# Designing a minibinder against a SUKH-4 immunity protein

The target was the SUKH-4 immunity protein of a toxin-antitoxin system from Microbacteriaceae.

Target sequence: MSVNSLELTARTMLFTRPIAGLDDFVEHPDDALVDVVEQPERAAAVWRERRAALPGWSDGALLLGYNARPLIDLTMWDAVWPLWSYLITVVEEYLDNGRGECSFPHQAVDVALFDRGGETFILIGDRQLDVHRDSFIDQLLAAAHDFFEWVAECTDDDPSEELTQIADLQQRRSAE

Starting binder sequence: MRRLSREERKVLRALQKIFQREFRERYGMPPTQASEADYLEFRREFAERYGEELAERYFRRLR

Computed backbone of the complex, before any changes:
Amino acid sequence: MSVNSLELTARTMLFTRPIAGLDDFVEHPDDALVDVVEQPERAAAVWRERRAALPGWSDGALLLGYNARPLIDLTMWDAVWPLWSYLITVVEEYLDNGRGECSFPHQAVDVALFDRGGETFILIGDRQLDVHRDSFIDQLLAAAHDFFEWVAECTDDDPSEELTQIADLQQRRSAE
Amino acid sequence: MRRLSREERKVLRALQKIFQREFRERYGMPPTQASEADYLEFRREFAERYGEELAERYFRRLR
Repeated sequence: MSVNSLELTARTMLFTRPIAGLDDFVEHPDDALVDVVEQPERAAAVWRERRAALPGWSDGALLLGYNARPLIDLTMWDAVWPLWSYLITVVEEYLDNGRGECSFPHQAVDVALFDRGGETFILIGDRQLDVHRDSFIDQLLAAAHDFFEWVAECTDDDPSEELTQIADLQQRRSAE
Repeated sequence: MRRLSREERKVLRALQKIFQREFRERYGMPPTQASEADYLEFRREFAERYGEELAERYFRRLR
């Protein structure tokens, strides 16, 4: 039993309708978003309809937190497929070089995962947290896997490239 | 294959920053807040400006 287990939380949600700004969430947040884990078939219907109109669409919100502190919140909505793919690549670059970086797909929110002074840090926008390296990485990869598994199981799209990348990284982690 | 070289990643990151900056200069807001019609128009203009092949490689990274 680990006495230092720290929790990463992640929810991937898709917009059910166009969002004009933050005020759209104040009155009816549940009507504007569908969680791919909680309502996988409803999320798949939204995904299918929107991607028929705009190939490559995945607009929504990734809610990410660590040790009860938010890293990504509702104000930081973007295309969730590339956002997850970029986060996976940040982990890969970090494992390769000690530092991984990206920005959000459609906005200037910078992401970095890096070591400094014997500690590991995650930076997203103006938020920087120290994290337990192994716990953070393993949980982030697991959450990314859950999203792409939903894509593979519930939609007509093929996330095999992302799932393969995740599996490779998980193997690298287990071999450390 | 699916793994990008270091140089390819640099090029795509540069295009991402250009896309976001030019979009904001044109519409006064980031792409996440614009109408679908404005977003699609900008993607067509972006492809015309930087070449369809390079733009399509960038847009594929948005899926």

All structures and binding outcomes here were computed predictions, and none came from experiment.

## Helix 1 and the loop that follows it

The first variant, Q16E+T32N, was far superior by the score and became the parent sequence. The starting binder had no reliable placement on the target. Now binder E16, in helix 1, lay against target Y86 and hydrogen-bonded to it. Binder N32, in the loop, nestled against target W77, H106 and Q107, making backbone-mediated hydrogen bonds with the first two. Either anchor, or both, may have settled the binder.

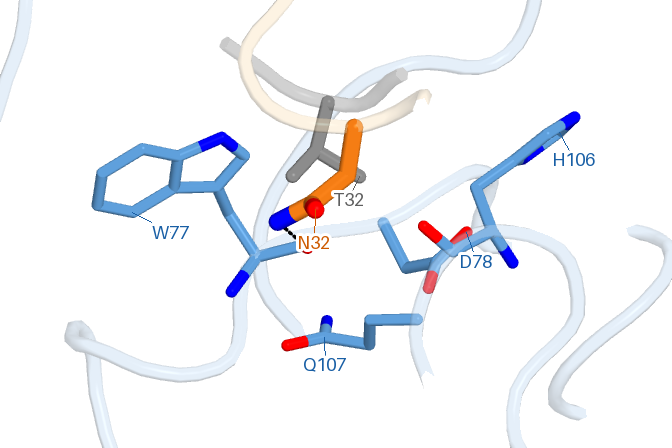
T32N beside target W77, D78, H106 and Q107, with the old side chain gray, the new one orange and target residues blue. The close-ups each come from a single predicted structure, whose polar contacts are dashed; some don't hold up in repeat predictions, and the text doesn't count them.

P30N+P31S was predicted to bind much more weakly. Binder N30 still rested on target Q107, and S31 replaced proline's packing against target H106 with a hydrogen bond. However, binder N32 lost two backbone hydrogen bonds and its packing against target Q107. Proline restricts the backbone, so one or both prolines probably helped shape the loop.

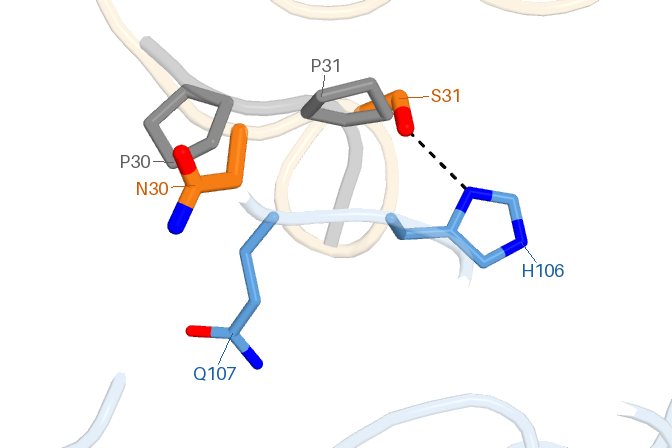
P30N+P31S beside target H106 and Q107.

Q20E+Y39R was far inferior by the score, and its placement was uncertain. In the parent sequence, Q20 hydrogen-bonded to the backbone of target F104 and P105, while binder Y39, in helix 2, bonded to and leaned on target H106. Glutamate cannot donate hydrogen bonds to backbone carbonyls, and arginine lacks tyrosine's ring, so either edit could have been responsible.

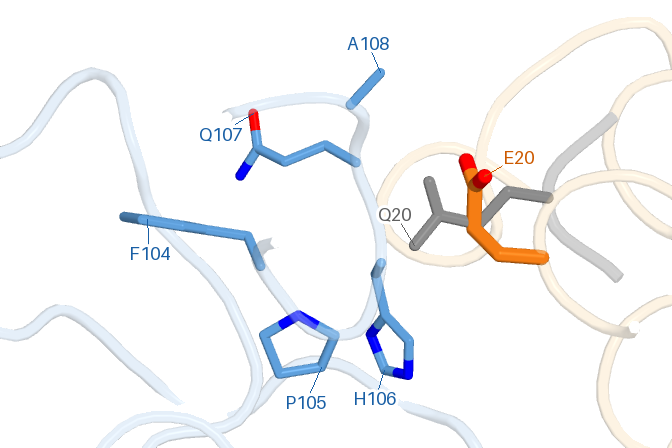
Q20E beside target F104 through A108.

R13A+Q20K was predicted to impair binding severely, leaving no dependable model of the complex. Binder R13 had formed a salt bridge with target E93 and a hydrogen bond to the backbone of target E101. Alanine's side chain could supply neither, and lysine may have been a poor substitute for the amide of binder Q20.

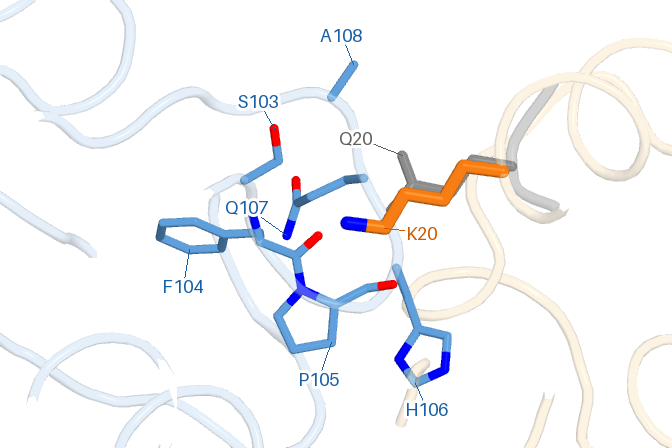
Q20K overlaid on the parent's pose, beside target S103 through A108.

With N32E+R61F, predicted binding was much weaker and the binder found no clear position. Glutamate put a longer, charged side chain where asparagine had bonded to the backbone of target W77. In helix 3, phenylalanine could not reproduce the hydrogen bond from binder R61 to target Y86. Both changes were plausible causes.

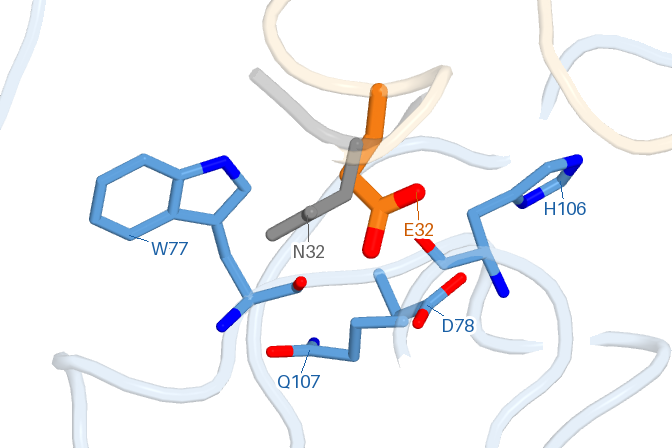
N32E overlaid on the parent's pose, beside target W77, D78, H106 and Q107.

Q20M+L62Y was greatly inferior by the score and could not be placed with confidence. Methionine lacked the amide with which binder Q20 held the target backbone. Binder L62 had only grazed the target around P82 and Y86, so its contacts said little about tyrosine's effect.

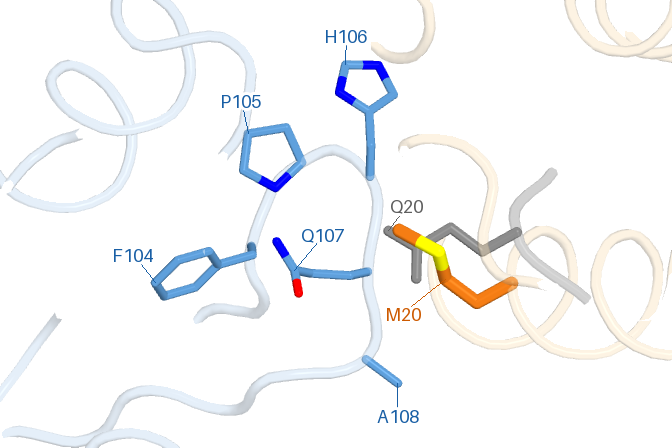
Q20M beside target F104 through A108.

E8D+N32P was predicted to impair binding greatly, again without a settled pose. Binder E8 had no consistent target contact, making position 32 the likelier cause. Proline has neither a backbone NH nor a side-chain amide to sustain asparagine's bonds to target W77 and H106.

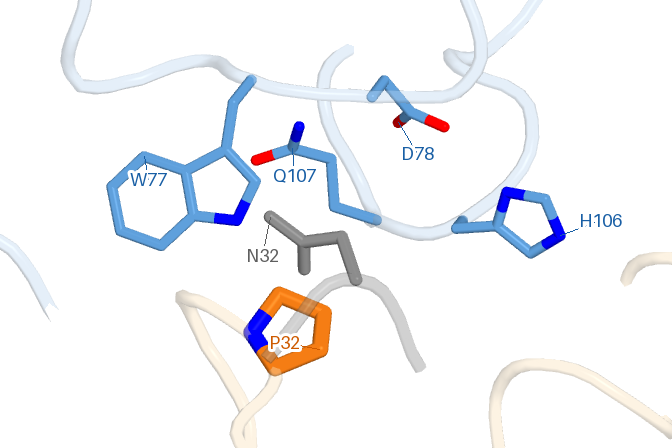
N32P overlaid on the parent's pose, beside target W77, D78, H106 and Q107.

## The binder's N-terminal region and position 30

R2A+P30W was predicted to bind more tightly, and both edits entered the parent sequence. Binder R2 had merely brushed target E161, and alanine made no lasting contact. Binder W30 kept proline's packing against target Q107 and extended it to A108. The broad indole plausibly covered more surface, although this edit was never tested alone.

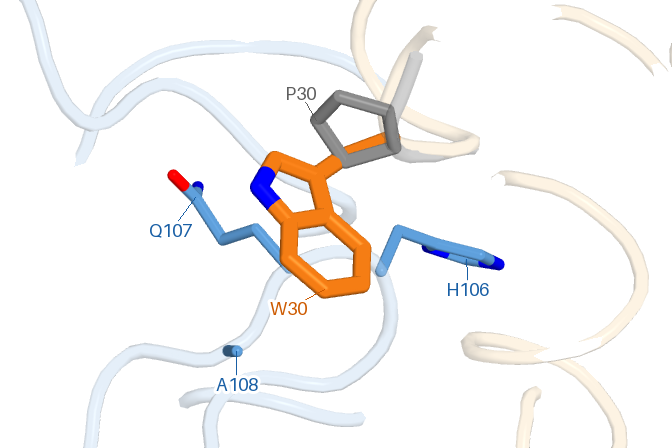
P30W beside target H106, Q107 and A108.

A2K+R9S was inferior by the score. Binder K2 only skimmed target E161. Binder R9 had lain against target T89 and formed salt bridges with target E92 and E93, and the short, neutral serine kept none of these contacts. That acidic patch appeared to favor a long, positive side chain.

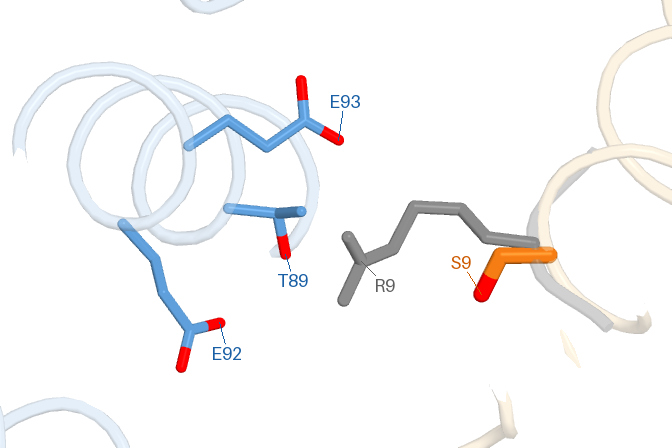
R9S beside target T89, E92 and E93.

## Around the target's P105 and H106 loop

E16Q+L62F was predicted to weaken binding sharply. Binder Q16 lost glutamate's hydrogen bond to target Y86 and its packing against P105, bonding instead to the backbone of target F104. Binder L62 had by now settled against target P82 and H106, whereas phenylalanine lay on Y86. Neighboring binder R63 lost its salt bridges to target E161 and E162, suggesting that the C-terminus had shifted.

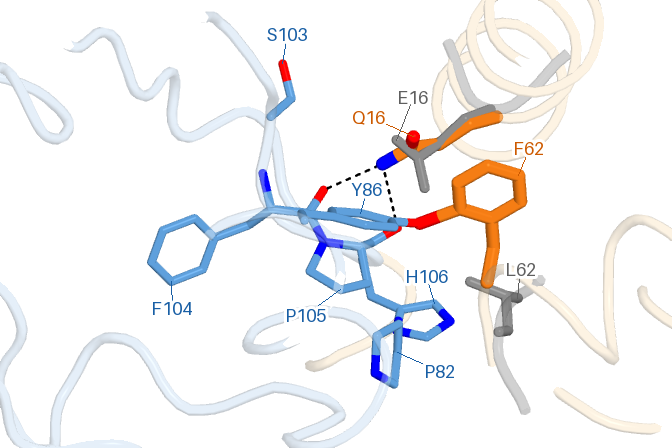
E16Q+L62F beside target P82, Y86 and S103 through H106.

Q20N+Y58F was predicted to bind more weakly. Binder N20 still bonded to the backbone of target P105 but no longer to F104, as might be expected of an amide with shorter reach. Binder position 58 lost only a marginal contact. Elsewhere, binder R13 lost its bond to target E101, and binder E36 its packing against target L54.

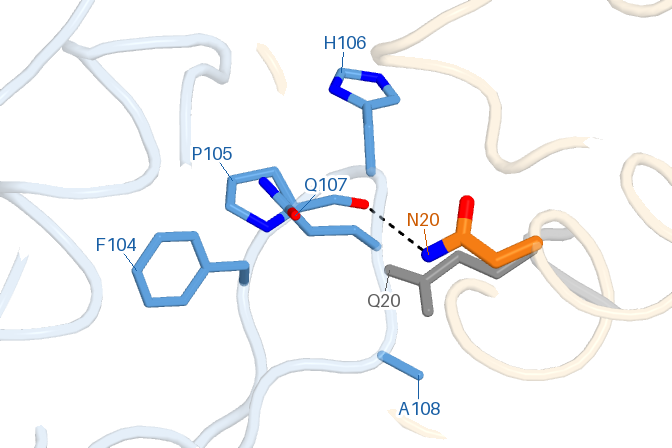
Q20N beside target F104 through A108.

By the score, R13L+L62M was far inferior. Binder M62 kept leucine's contacts and added target P105, but binder L13 gave up the links to target E93 and E101. Binder R63 also lost bonds to target R51 and E161. The extra packing apparently could not offset these polar losses.

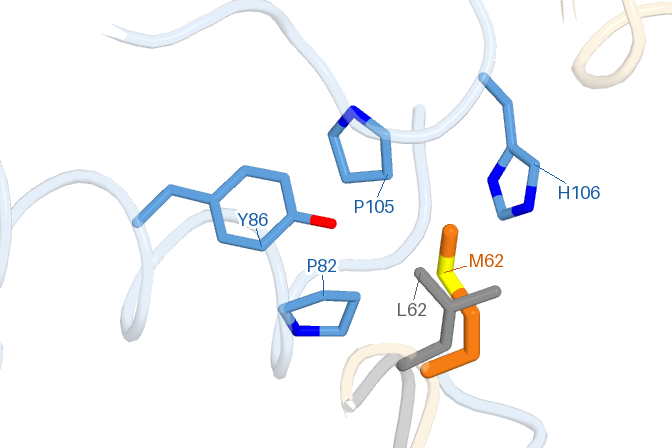
L62M beside target P82, Y86, P105 and H106.

A2R+W30R was predicted to impair binding markedly. Binder R2 made no stable contact. Binder R30 hydrogen-bonded to target Q107 and the backbone of W77, but lacked tryptophan's contact with A108. Meanwhile, binder N32 lost its bonds to target W77 and engaged target D59, so arginine may have displaced an established anchor.

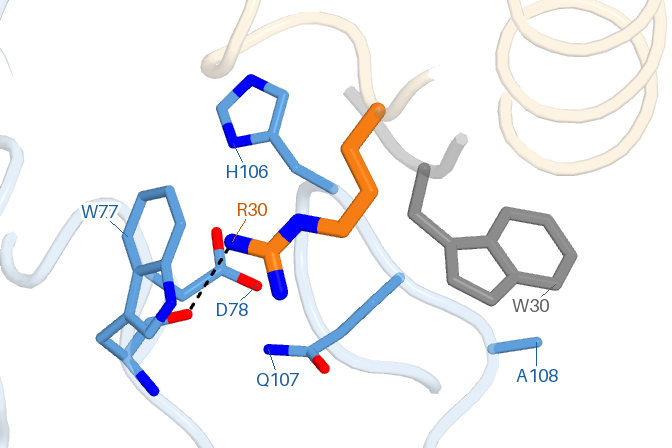
W30R beside target W77, D78 and H106 through A108.

Much weaker binding was predicted for E16S+E36R. Binder R36 rested on target L54 as glutamate had. Binder S16, however, lost contact with target Y86 and scarcely reached F104 and P105, while binder L62 moved from target P82 toward P105. Serine was probably too short, although the charge reversal could also have contributed.

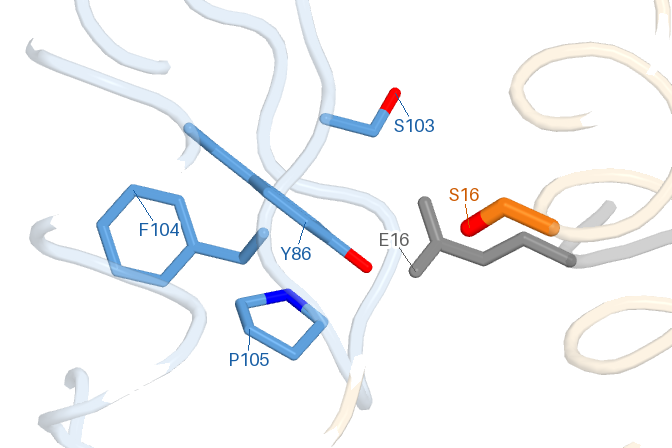
E16S beside target Y86, S103, F104 and P105.

Q20S+N32W was far inferior by the score and yielded no trustworthy pose. It removed two binder amides that had bonded to the target backbone. Serine probably could not span the gap to target F104 and P105, and tryptophan may have crowded the space beside target W77.

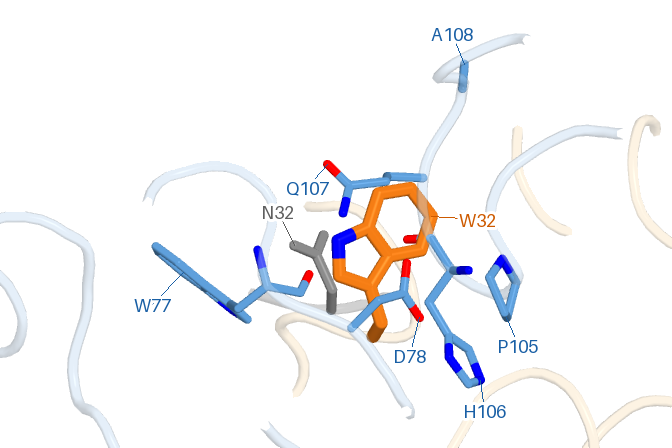
N32W overlaid on the parent's pose, beside target W77, D78 and P105 through A108.

## Helix 1 against target Y86 and E93

R13K+Q33A was predicted to improve binding and became the parent sequence. Unlike leucine, binder K13 preserved both the salt bridge to target E93 and the bond to the E101 backbone. Binder position 33 stayed in glancing contact with target W77. Binder K17 gained bonds to target S103 and D110, while binder E16, Q20 and L62 each lost some packing. These mixed changes did not single out either edit.

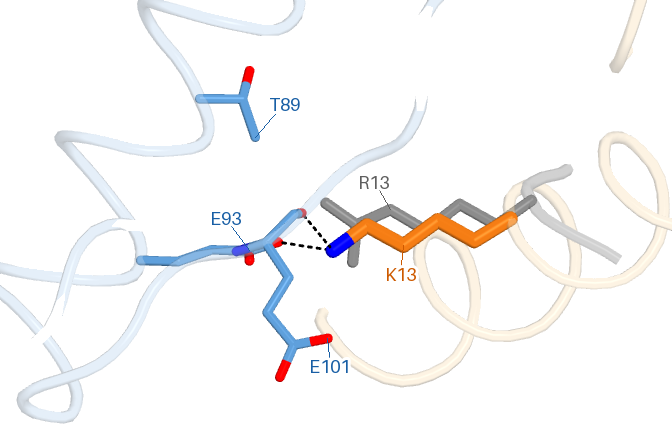
R13K beside target T89, E93 and E101.

L12H+Y50H+E52R was superior by the score, and all three edits were kept. Binder L12 had made no steady contact, whereas histidine's polar ring both lay against target Y86 and hydrogen-bonded to it. Binder R61 exchanged its bond to target Y86 for a salt bridge with E161, binder E16 regained target P105, and binder K17 lost its recent bonds. H12 offered the most direct explanation, but binder positions 50 and 52, which stayed out of steady contact, could have acted indirectly.

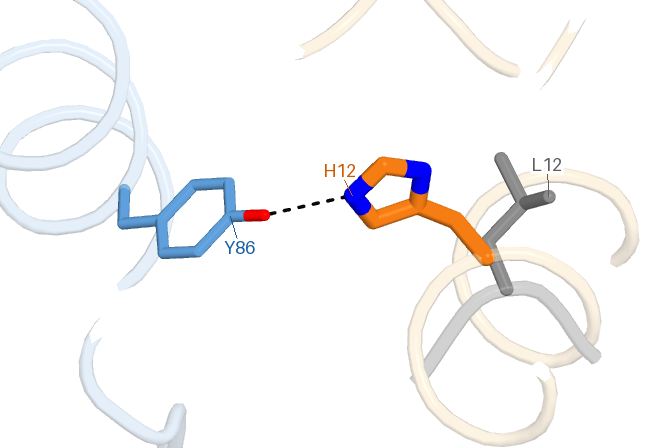
L12H beside target Y86.

## The interface as a whole

This last variant was the best overall, far superior to the start by the score and with a confidently predicted interface. It carried R2A+L12H+R13K+Q16E+P30W+T32N+Q33A+Y50H+E52R.

Final binder sequence: MARLSREERKVHKALEKIFQREFRERYGMWPNAASEADYLEFRREFAERHGRELAERYFRRLR

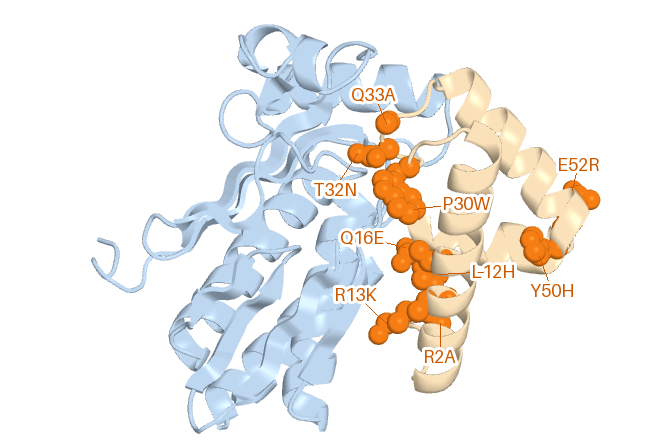
The final complex, with the target pale blue, the binder pale orange and side chains that differ from the start as orange spheres.

The predictions favored a binder that met exposed target backbone with amides: glutamine at position 20 for target F104 and P105, and asparagine at 32 for target W77. Around these, the rings of binder W30, P31 and Y39 covered target H106 through A108, while binder H12 and E16 shared target Y86. Leucines at binder positions 40 and 62 supplied nonpolar contact with target L54 and P82.

The models also favored complementary charge. Binder R3, R9 and K13 faced the acidic surface formed by target E92, E93 and D168, and binder R61 and R63 faced the patch at target E161 and E162. Binder E36 paired with target R50.

Because edits always came in combination, the warnings remained inferences. The predictions disfavored variants that replaced binder Q20 or N32, removed the positive charge at 9 or 13, or gave up the glutamate at 16. They likewise disfavored polar replacements at 30 and 31 and alternatives to leucine at 62, where new contacts tended to come at the expense of existing hydrogen bonds and salt bridges.